User: What surface of human Protein yippee-like 1 does this antibody Fv cover?

Target: MVKMTKSKTFQAYLPNCHRTYSCIHCRAHLANHDELISKSFQGSQGRAYLFNSVVNVGCGPAEERVLLTGLHAVADIYCENCKTTLGWKYEHAFESSQKYKEGKFIIELAHMIKDNGWE

Starting design: VH: QVQLVQSGAEVKKPGASVKVSCKASGYTFTEYIINWVRQATGQGLEWMGWILPKYGRTGYAQKFQGRVTMTRNTSISTAYMELSSLRSEDTAVYYCARGDGKSRPPGMKYWGQGTTVTVSS VL: QSVLTQPPSVSAAPGQKVTISCSGSSSISELLYVSWYQQLPGTAPKLLIYDNNKRPSGIPDRFSGSKSGTSATLGITGLQTGDEADYYCGTAYQGPTVYVVFGGGTKLTVL

Predicted structure:
């Protein structure tokens, strides 16, 4: 069962004291480093990170896609501020071992920069 | 018992097309990726692409994009690979191979016996 | 010129250990889901290792696999004359779709 996705979220800012990833094109905040689940993913533009939650991200329609670990229902995601493509959201995993990804977000490194809170 | 049985050897002239079949048995055909891999004499393995029979979706190696077409007939559990505009360097043994897990391309556990395609003038 | 580079040949005596390397080119950010295949003359390839280090049923534990970043290794201990074969690594990576690539192959000679 595919969960309903919101077509739009309000612009949000993450606290400056957190290690923050931002959209490389428009600098909108995307994710807190503390929400990072895994660095061991790949997208079409190279390495990608799996996040538990994101901000300022819109979702496209869900579709079934063959990925490295099998068939998943995924929705492409984009920066809500500037509409650049970011990665995808896992809507449904057909294998039980992959279910931990459901509701989580992939952002490709090529589309984000480290912003606040990094030393 | 999982088996992949391929069509017989082909001899073709340059510019022609070849269509190799791969009949699957012993598992649920629609749930597993079929890869196509070729090997020229004395050379290494070369991945050509995959098909997911459930939906007919494919992924092709860039080298073969535009020349290869992978299809299937789910009613007879058979996958097909067609290579067009043949050249002498397309002379090779062509294998079908089933992916490791459901709907996953990597990990080719089961292989067909191979189909020799010879392209000569 | 393969995306995955293997030494063209290796050799060792019966009973010894040999390793075969597999290195990704700069176009691969990380090797994922590495597989190893044995090909005896005149036969289809046989899967030895999948998902970096797992053996399918029926493959003896003297075959092992490991991976670190952009490099992977097949280890073979207790070499037998029947191990003389060509060995291929393979990996998958995500582009617009899932792609599979093979290394150029390594000929193992058991002397």
């Amino acid at each position: 069962m595919v969960k309903m996705t919101k077509s739009k979220t309000f612009q949000a800012y993450l606290p400056n004291c957190h290690r923050t990833y931002s959209c490389i094109h428009c600098r909108a905040h995307l994710a807190n480093h503390d929400e990072l689940i895994s660095k061991s993913f790949q997208g079409s533009q190279g390495r990608a990170y799996l996040f538990n939650s994101v901000v300022n991200v819109g979702c496209g329609p869900a579709e079934e896609r063959v990925l490295l670990t099998g068939l998943h229902a995924v929705a492409d995601i984009y920066c809500e501020n500037c509409k650049t493509t970011l990665g995808w959201k896992y809507e449904h995993a057909f294998e039980s071992s992959q279910k931990y990804k459901e509701g989580k977000f992939i952002i490709e490194l090529a589309h984000m920069i480290k912003d606040n809170g990094w030393e | 018992q999982v088996q992949l049985v391929q069509s017989g050897a082909e001899v073709k002239k340059p510019g022609a097309s070849v269509k190799v079949s791969c009949k699957a048995s012993g598992y649920t055909f629609t749930e597993y990726i079929i890869n196509w891999v070729r090997q020229a004499t004395g050379q290494g393995l070369e991945w050509m692409g995959w098909i997911l029979p459930k939906y007919g979706r494919t992924g092709y190696a860039q080298k073969f994009q535009g020349r290869v077409t992978m299809t299937r007939n789910t009613s007879i559990s058979t996958a097909y690979m067609e290579l067009s505009s043949l050249r002498s360097e397309d002379t090779a043994v062509y294998y079908c191979a089933r992916g490791d897990g459901k709907s996953r391309p990597p990990g080719m556990k089961y292989w067909g016996q191979g189909t020799t395609v010879t392209v000569s003038s | 010129q393969s995306v995955l580079t293997q030494p063209p040949s290796v050799s060792a005596a019966p009973g010894q250990k040999v390793t075969i390397s597999c290195s990704g080119s700069s176009s691969i950010s990380e090797l994922l889901y590495v597989s190893w295949y044995q090909q005896l003359p005149g036969t289809a390839p046989k899967l030895l290792i999948y998902d970096n280090n797992k053996r399918p049923s029926g493959i003896p534990d003297r075959f092992s696999g490991s991976k670190s970043g952009t490099s992977a290794t097949l280890g073979i201990t207790g070499l037998q004359t029947g191990d003389e074969a060509d060995y291929y690594c393979g990996t998958a990576y995500q582009g617009p779709t899932v792609y599979v690539v093979f290394g150029g192959g390594t000929k193992l000679t058991v002397l």

Model: It covers a largely hydrophobic stretch from V66 to L71, flanked by acidic E64 and polar Q42. Target residues have no prefix, while H: and L: mark the binder's heavy and light chains, each numbered sequentially. All structures and binding effects here are computed, not measured.

User: H:R57, in CDR-H2, rests against E64 and hydrogen-bonds to its backbone. Does H:R57→K give the target a stronger partner?

Model: No, a predicted equivalent, so the starting design stays. Lysine keeps both contacts, which probably makes it an adequate substitute.

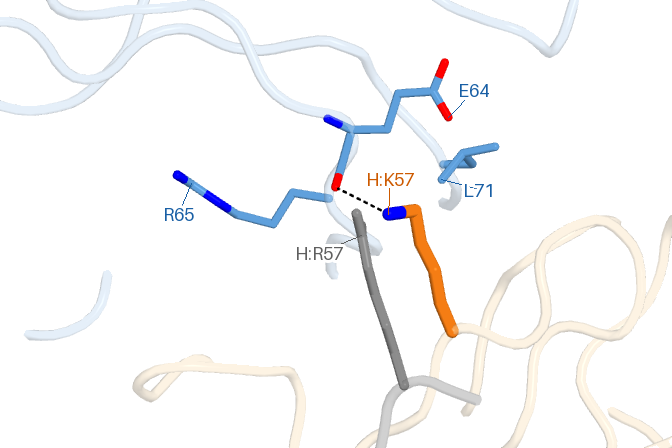
H:R57→K near E64, R65 and L71, with the old side chain gray, the new one orange and target residues blue. Dashes in these pictures mark polar contacts in a single prediction; only those that persist from model to model count as bonds in the text.

User: H:Y55 touches and hydrogen-bonds to E64, and H:S103, in CDR-H3, contacts L71. Do H:Y55→N and H:S103→Y reduce affinity?

Model: No, they raise predicted affinity greatly, and both carry forward. Asparagine keeps the hydrogen bond, tyrosine covers G70 and L71, and H:K54 and H:R57 gain salt bridges to E64 and E63, respectively. Broader packing and charge pairing may both help, but neither change is isolated.

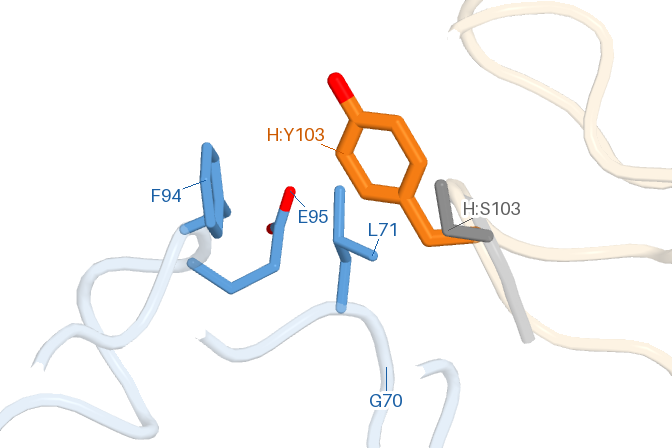
H:S103→Y near G70, L71, F94 and E95.

User: Besides pairing with E64, H:K54 touches L71. H:K109 has no steady contact, and L:Y33, in CDR-L1, meets L68. After H:K54→Y, H:K109→A and L:Y33→H, does binding go down?

Model: No, modelled binding stays level, and the candidate is set aside. Histidine still meets L68, and alanine stays clear. Tyrosine trades the salt bridge for contact with F94, perhaps an even exchange.

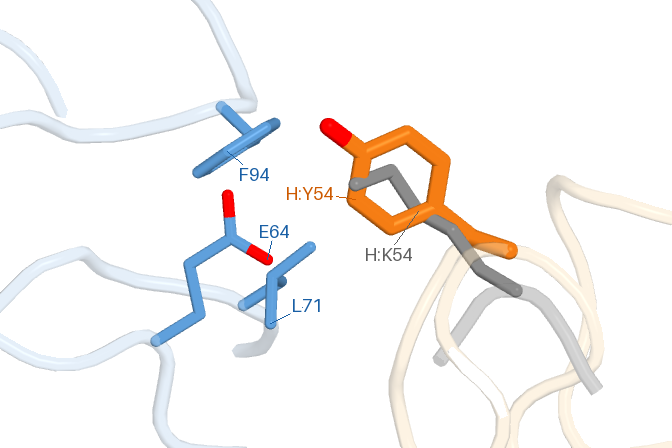
H:K54→Y near E64, L71 and F94.

User: Do just H:K54→Y and L:Y33→H, at those same contacts, make a stronger partner than the best design so far?

Model: No, an equivalent one is expected, so neither is kept. Histidine holds L68, while tyrosine reaches L71 and F94 and hydrogen-bonds to E64, apparently only offsetting the lost salt bridge.

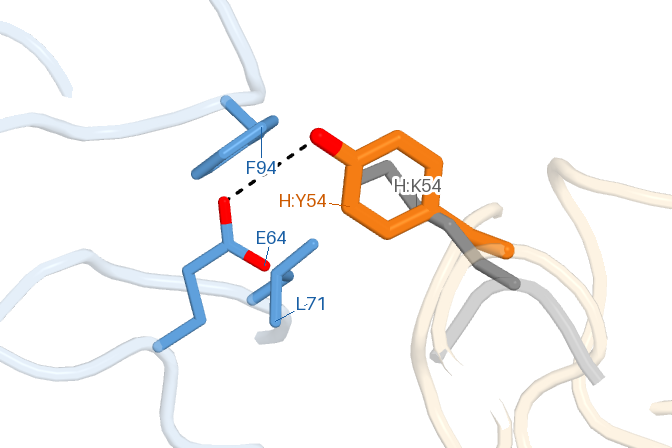
H:K54→Y beside E64, L71 and F94.

User: L:S29 grazes Q42, L:Y33 meets L68, and L:Y93, in CDR-L3, brushes both. Do L:S29→T, L:Y33→G and L:Y93→L reduce affinity?

Model: No, computed affinity is unchanged, and none is adopted. Threonine hydrogen-bonds to Q42, glycine loses L68, and leucine remains peripheral. The gain and loss may cancel, or both may matter little.

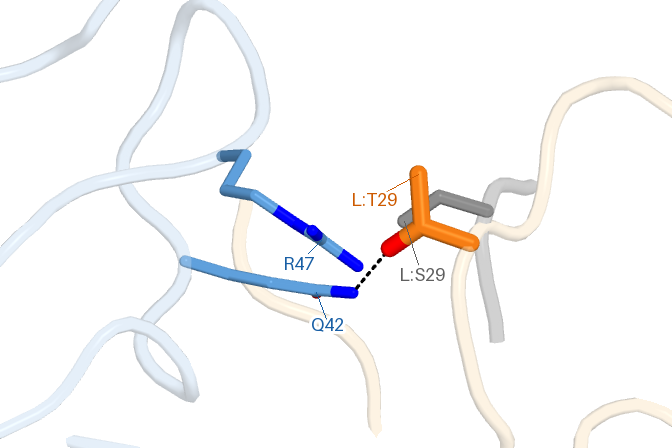
L:S29→T near Q42 and R47.

User: H:K54 and H:R57 form the salt bridges to E64 and E63. After H:K54→Y and H:R57→K, does binding fall?

Model: No, it is predicted to hold level, so the best design so far stands. Both bridges go, and H:K57 only skims E64. New contacts from H:Y54 to F94 and H:K102 to E95 plausibly compensate.

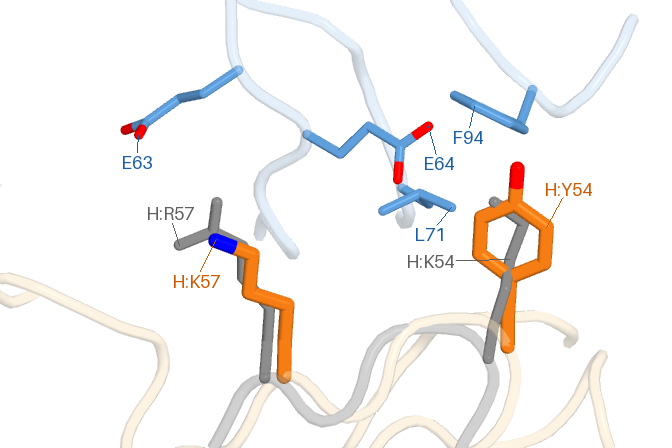
H:K54→Y and H:R57→K near E63, E64, L71 and F94.

User: Does H:K54→Y, beside E64 and L71, make a stronger partner with H:K109→A, away from the target?

Model: No, a computed equivalent, which is not kept. Tyrosine again exchanges the salt bridge for F94, and alanine makes no lasting contact, suggesting that position contributes little.

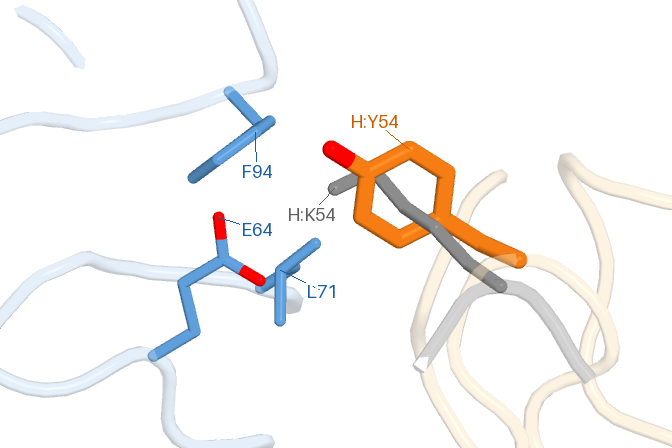
H:K54→Y with E64, L71 and F94.

User: L:G95 lightly touches S44. Does L:G95→Y, with H:K54→Y replacing E64's salt-bridge partner, reduce affinity?

Model: No, expected affinity stays as is, and neither carries forward. H:Y54 meets L71 and F94, and L:Y95 settles against S44. However, L:Q94 loses packing against Q42 and G43, possibly cancelling any gain.

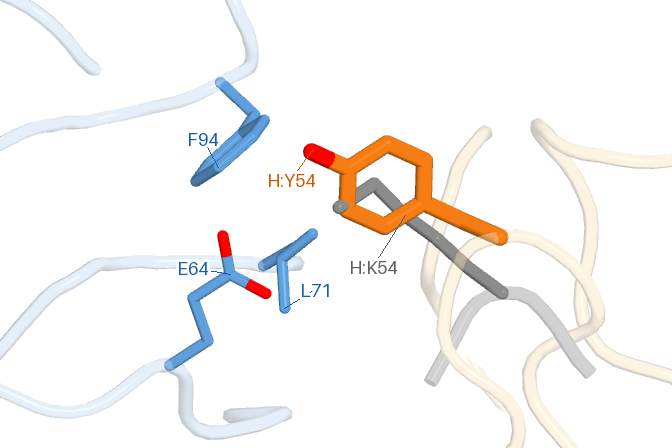
H:K54→Y alongside E64, L71 and F94.

User: H:D100, in CDR-H3, has no steady target contact. After H:D100→L, plus H:K54→Y and H:R57→K at the salt bridges, does binding go down?

Model: No, predicted binding goes up instead, and all three are kept. H:Y54 meets L71 and F94 and hydrogen-bonds to E64, which H:K57 skims. That pair alone is neutral, pointing to H:D100→L as the difference. Leucine makes no steady contact either, so its effect is presumably indirect, perhaps through loop shape or removing negative charge near an acidic surface.

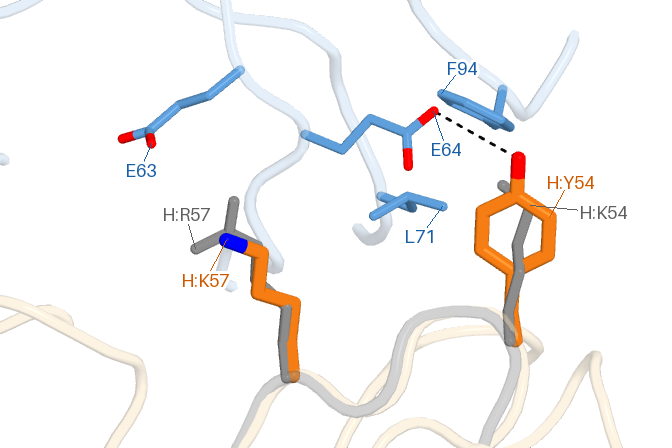
H:K54→Y and H:R57→K beside E63, E64, L71 and F94.

User: H:P105 lies against V66. Does H:P105→V make a stronger partner than the best design so far?

Model: Yes, a stronger one in the prediction, and it carries forward. Valine only grazes V66, and L:V98 loses its packing there, so contacts don't explain the gain. Replacing proline may let CDR-H3 settle more comfortably.

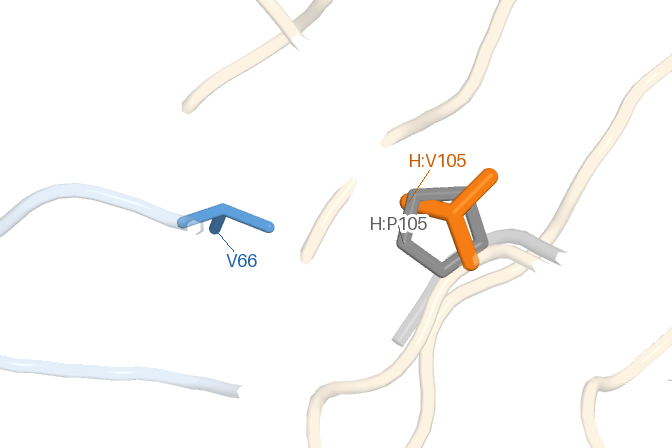
H:P105→V near V66.

User: H:I33, in CDR-H1, contacts V66. H:R104 hydrogen-bonds to the L68 backbone and rests on T69. Do H:I33→L and H:R104→D reduce affinity?

Model: Yes, modelled affinity drops sharply, and both are discarded. Leucine scarcely reaches V66, and aspartate only brushes L68, T69 and G70. Short, acidic aspartate cannot donate arginine's hydrogen bond, a likely cause, though either change could contribute.

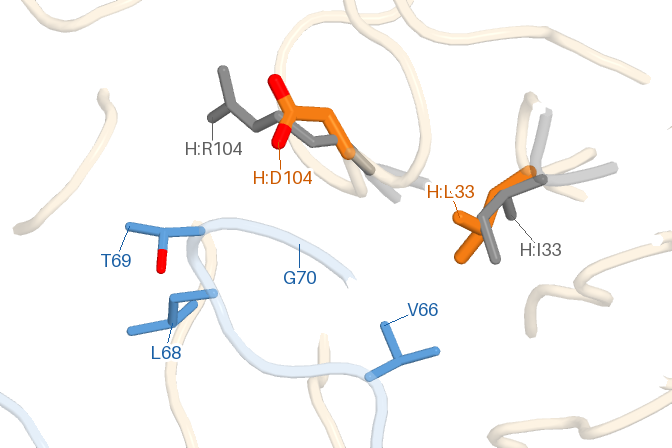
H:R104→D and H:I33→L near V66, L68, T69 and G70.

User: L:P96 grazes S44, and L:V98 sits against L67 and L68. After L:P96→E and L:V98→I, does binding go down?

Model: Yes, computed binding falls, so neither stays. Glutamate still only grazes S44, and isoleucine adds V66, but L:Q94 loses its L67 contact and its hydrogen bond to the L68 backbone. The pair may displace CDR-L3.

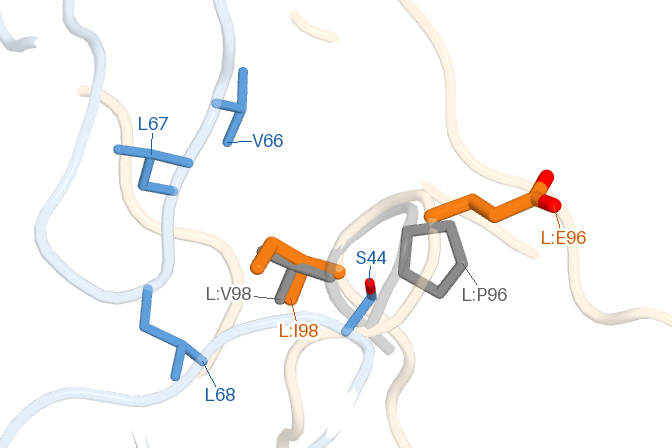
L:V98→I and L:P96→E near S44, V66, L67 and L68.

User: H:W50, in CDR-H2, presses on V66, and L:Y33 on L68. Do H:W50→V and L:Y33→W make a stronger partner?

Model: No, a far weaker one is predicted, and it is dropped. No reliable bound arrangement emerges, so new contacts are unknown. Losing the large ring over V66 or crowding L68 could be responsible.

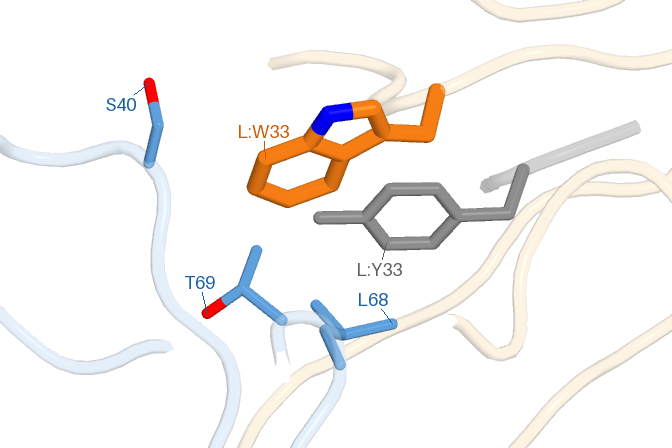
L:Y33→W near S40, L68 and T69.

User: Does H:W50→I alone, at that V66 contact, reduce affinity?

Model: Yes, expected affinity falls steeply, so tryptophan stays. The binder's placement is again uncertain, but this single change suggests that a smaller aliphatic side chain cannot replace the broad ring.

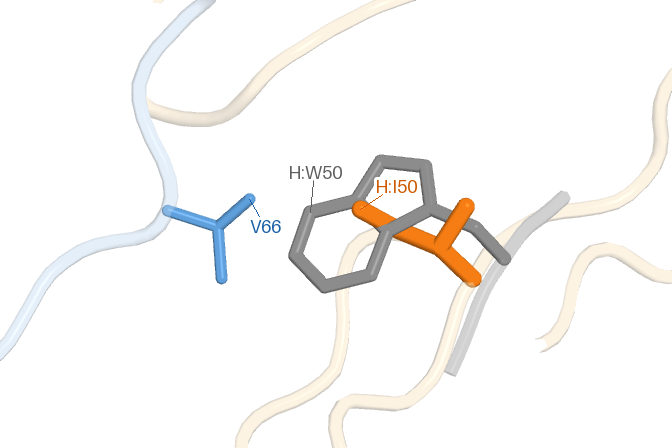
H:W50→I near V66.

User: H:K57 skims E64, and L:Y93 brushes Q42 and L68. After H:K57→L and L:Y93→L, does binding decline?

Model: Yes, predicted binding declines, and neither is kept. H:L57 only grazes E64, R65 and V66, while L:L93 remains peripheral. Since L:Y93→L also appears in a neutral candidate, losing positive charge near E64 is the likelier cause.

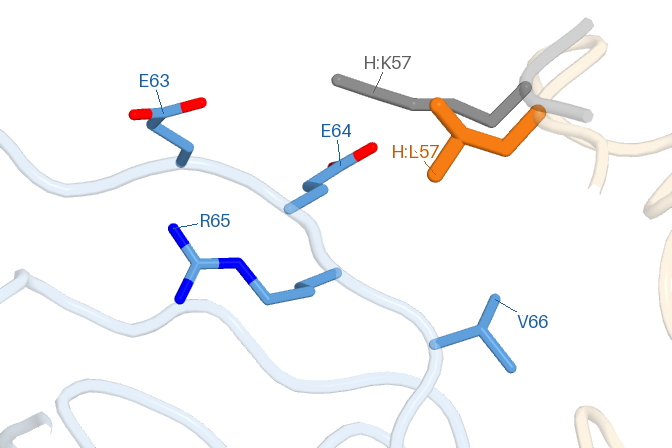
H:K57→L near E63, E64, R65 and V66.

User: H:E31 has no steady contact, H:K57 skims E64, and H:R104 holds the L68 backbone and T69. Do H:E31→D, H:K57→L and H:R104→K make a stronger partner?

Model: No, a weaker one as modelled, so it is set aside. Aspartate stays clear, leucine makes only glancing contacts, and lysine keeps T69 but loses the backbone hydrogen bond. That loss or the missing charge near E64 may be responsible.

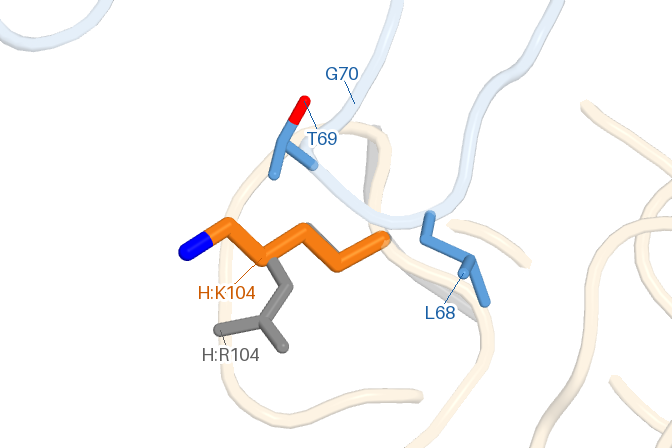
H:R104→K near L68, T69 and G70.

User: Which design is best overall?

Model: The one carrying H:K54→Y, H:Y55→N, H:R57→K, H:D100→L, H:S103→Y and H:P105→V. It is predicted to bind far better than the start, with a confidently modelled interface.

Final design: VH: QVQLVQSGAEVKKPGASVKVSCKASGYTFTEYIINWVRQATGQGLEWMGWILPYNGKTGYAQKFQGRVTMTRNTSISTAYMELSSLRSEDTAVYYCARGLGKYRVPGMKYWGQGTTVTVSS VL: QSVLTQPPSVSAAPGQKVTISCSGSSSISELLYVSWYQQLPGTAPKLLIYDNNKRPSGIPDRFSGSKSGTSATLGITGLQTGDEADYYCGTAYQGPTVYVVFGGGTKLTVL

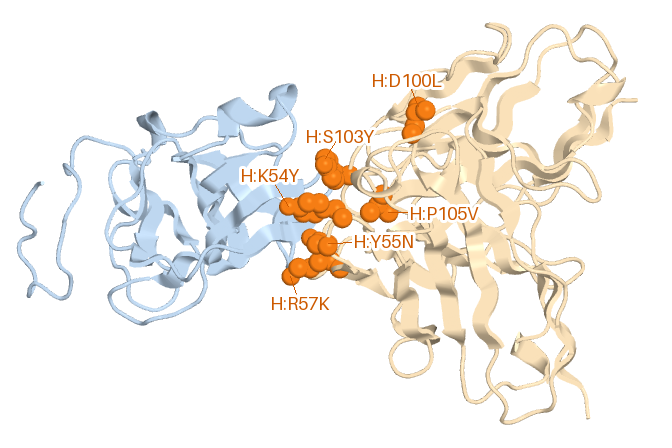
The final complex, with the target pale blue, the binder pale orange and side chains that differ from the start as orange spheres.

User: What does this target want from a binder?

Model: The predictions favor hydrophobic cover at the center: H:W50, H:I33 and H:L52 over V66, and L:V98 against L67 and L68. Aromatic H:Y103 and H:Y54 extend it to L71 and F94, although H:K54 does about as well. H:R104 and L:Q94 supply hydrogen bonds to the L68 backbone, which calls for long side chains with donor groups.

Near E64, they favor polar H:N55, seen only together with H:Y103, and probably a positive residue such as H:K57 or H:R57. In CDR-H3, they favor nonpolar H:L100 and H:V105 despite little direct contact.

They argue most clearly against shrinking H:W50. With less certainty, because the changes come in groups, they also disfavor replacing H:R104 or H:I33, removing the charge of H:K57, and combining L:P96→E with L:V98→I.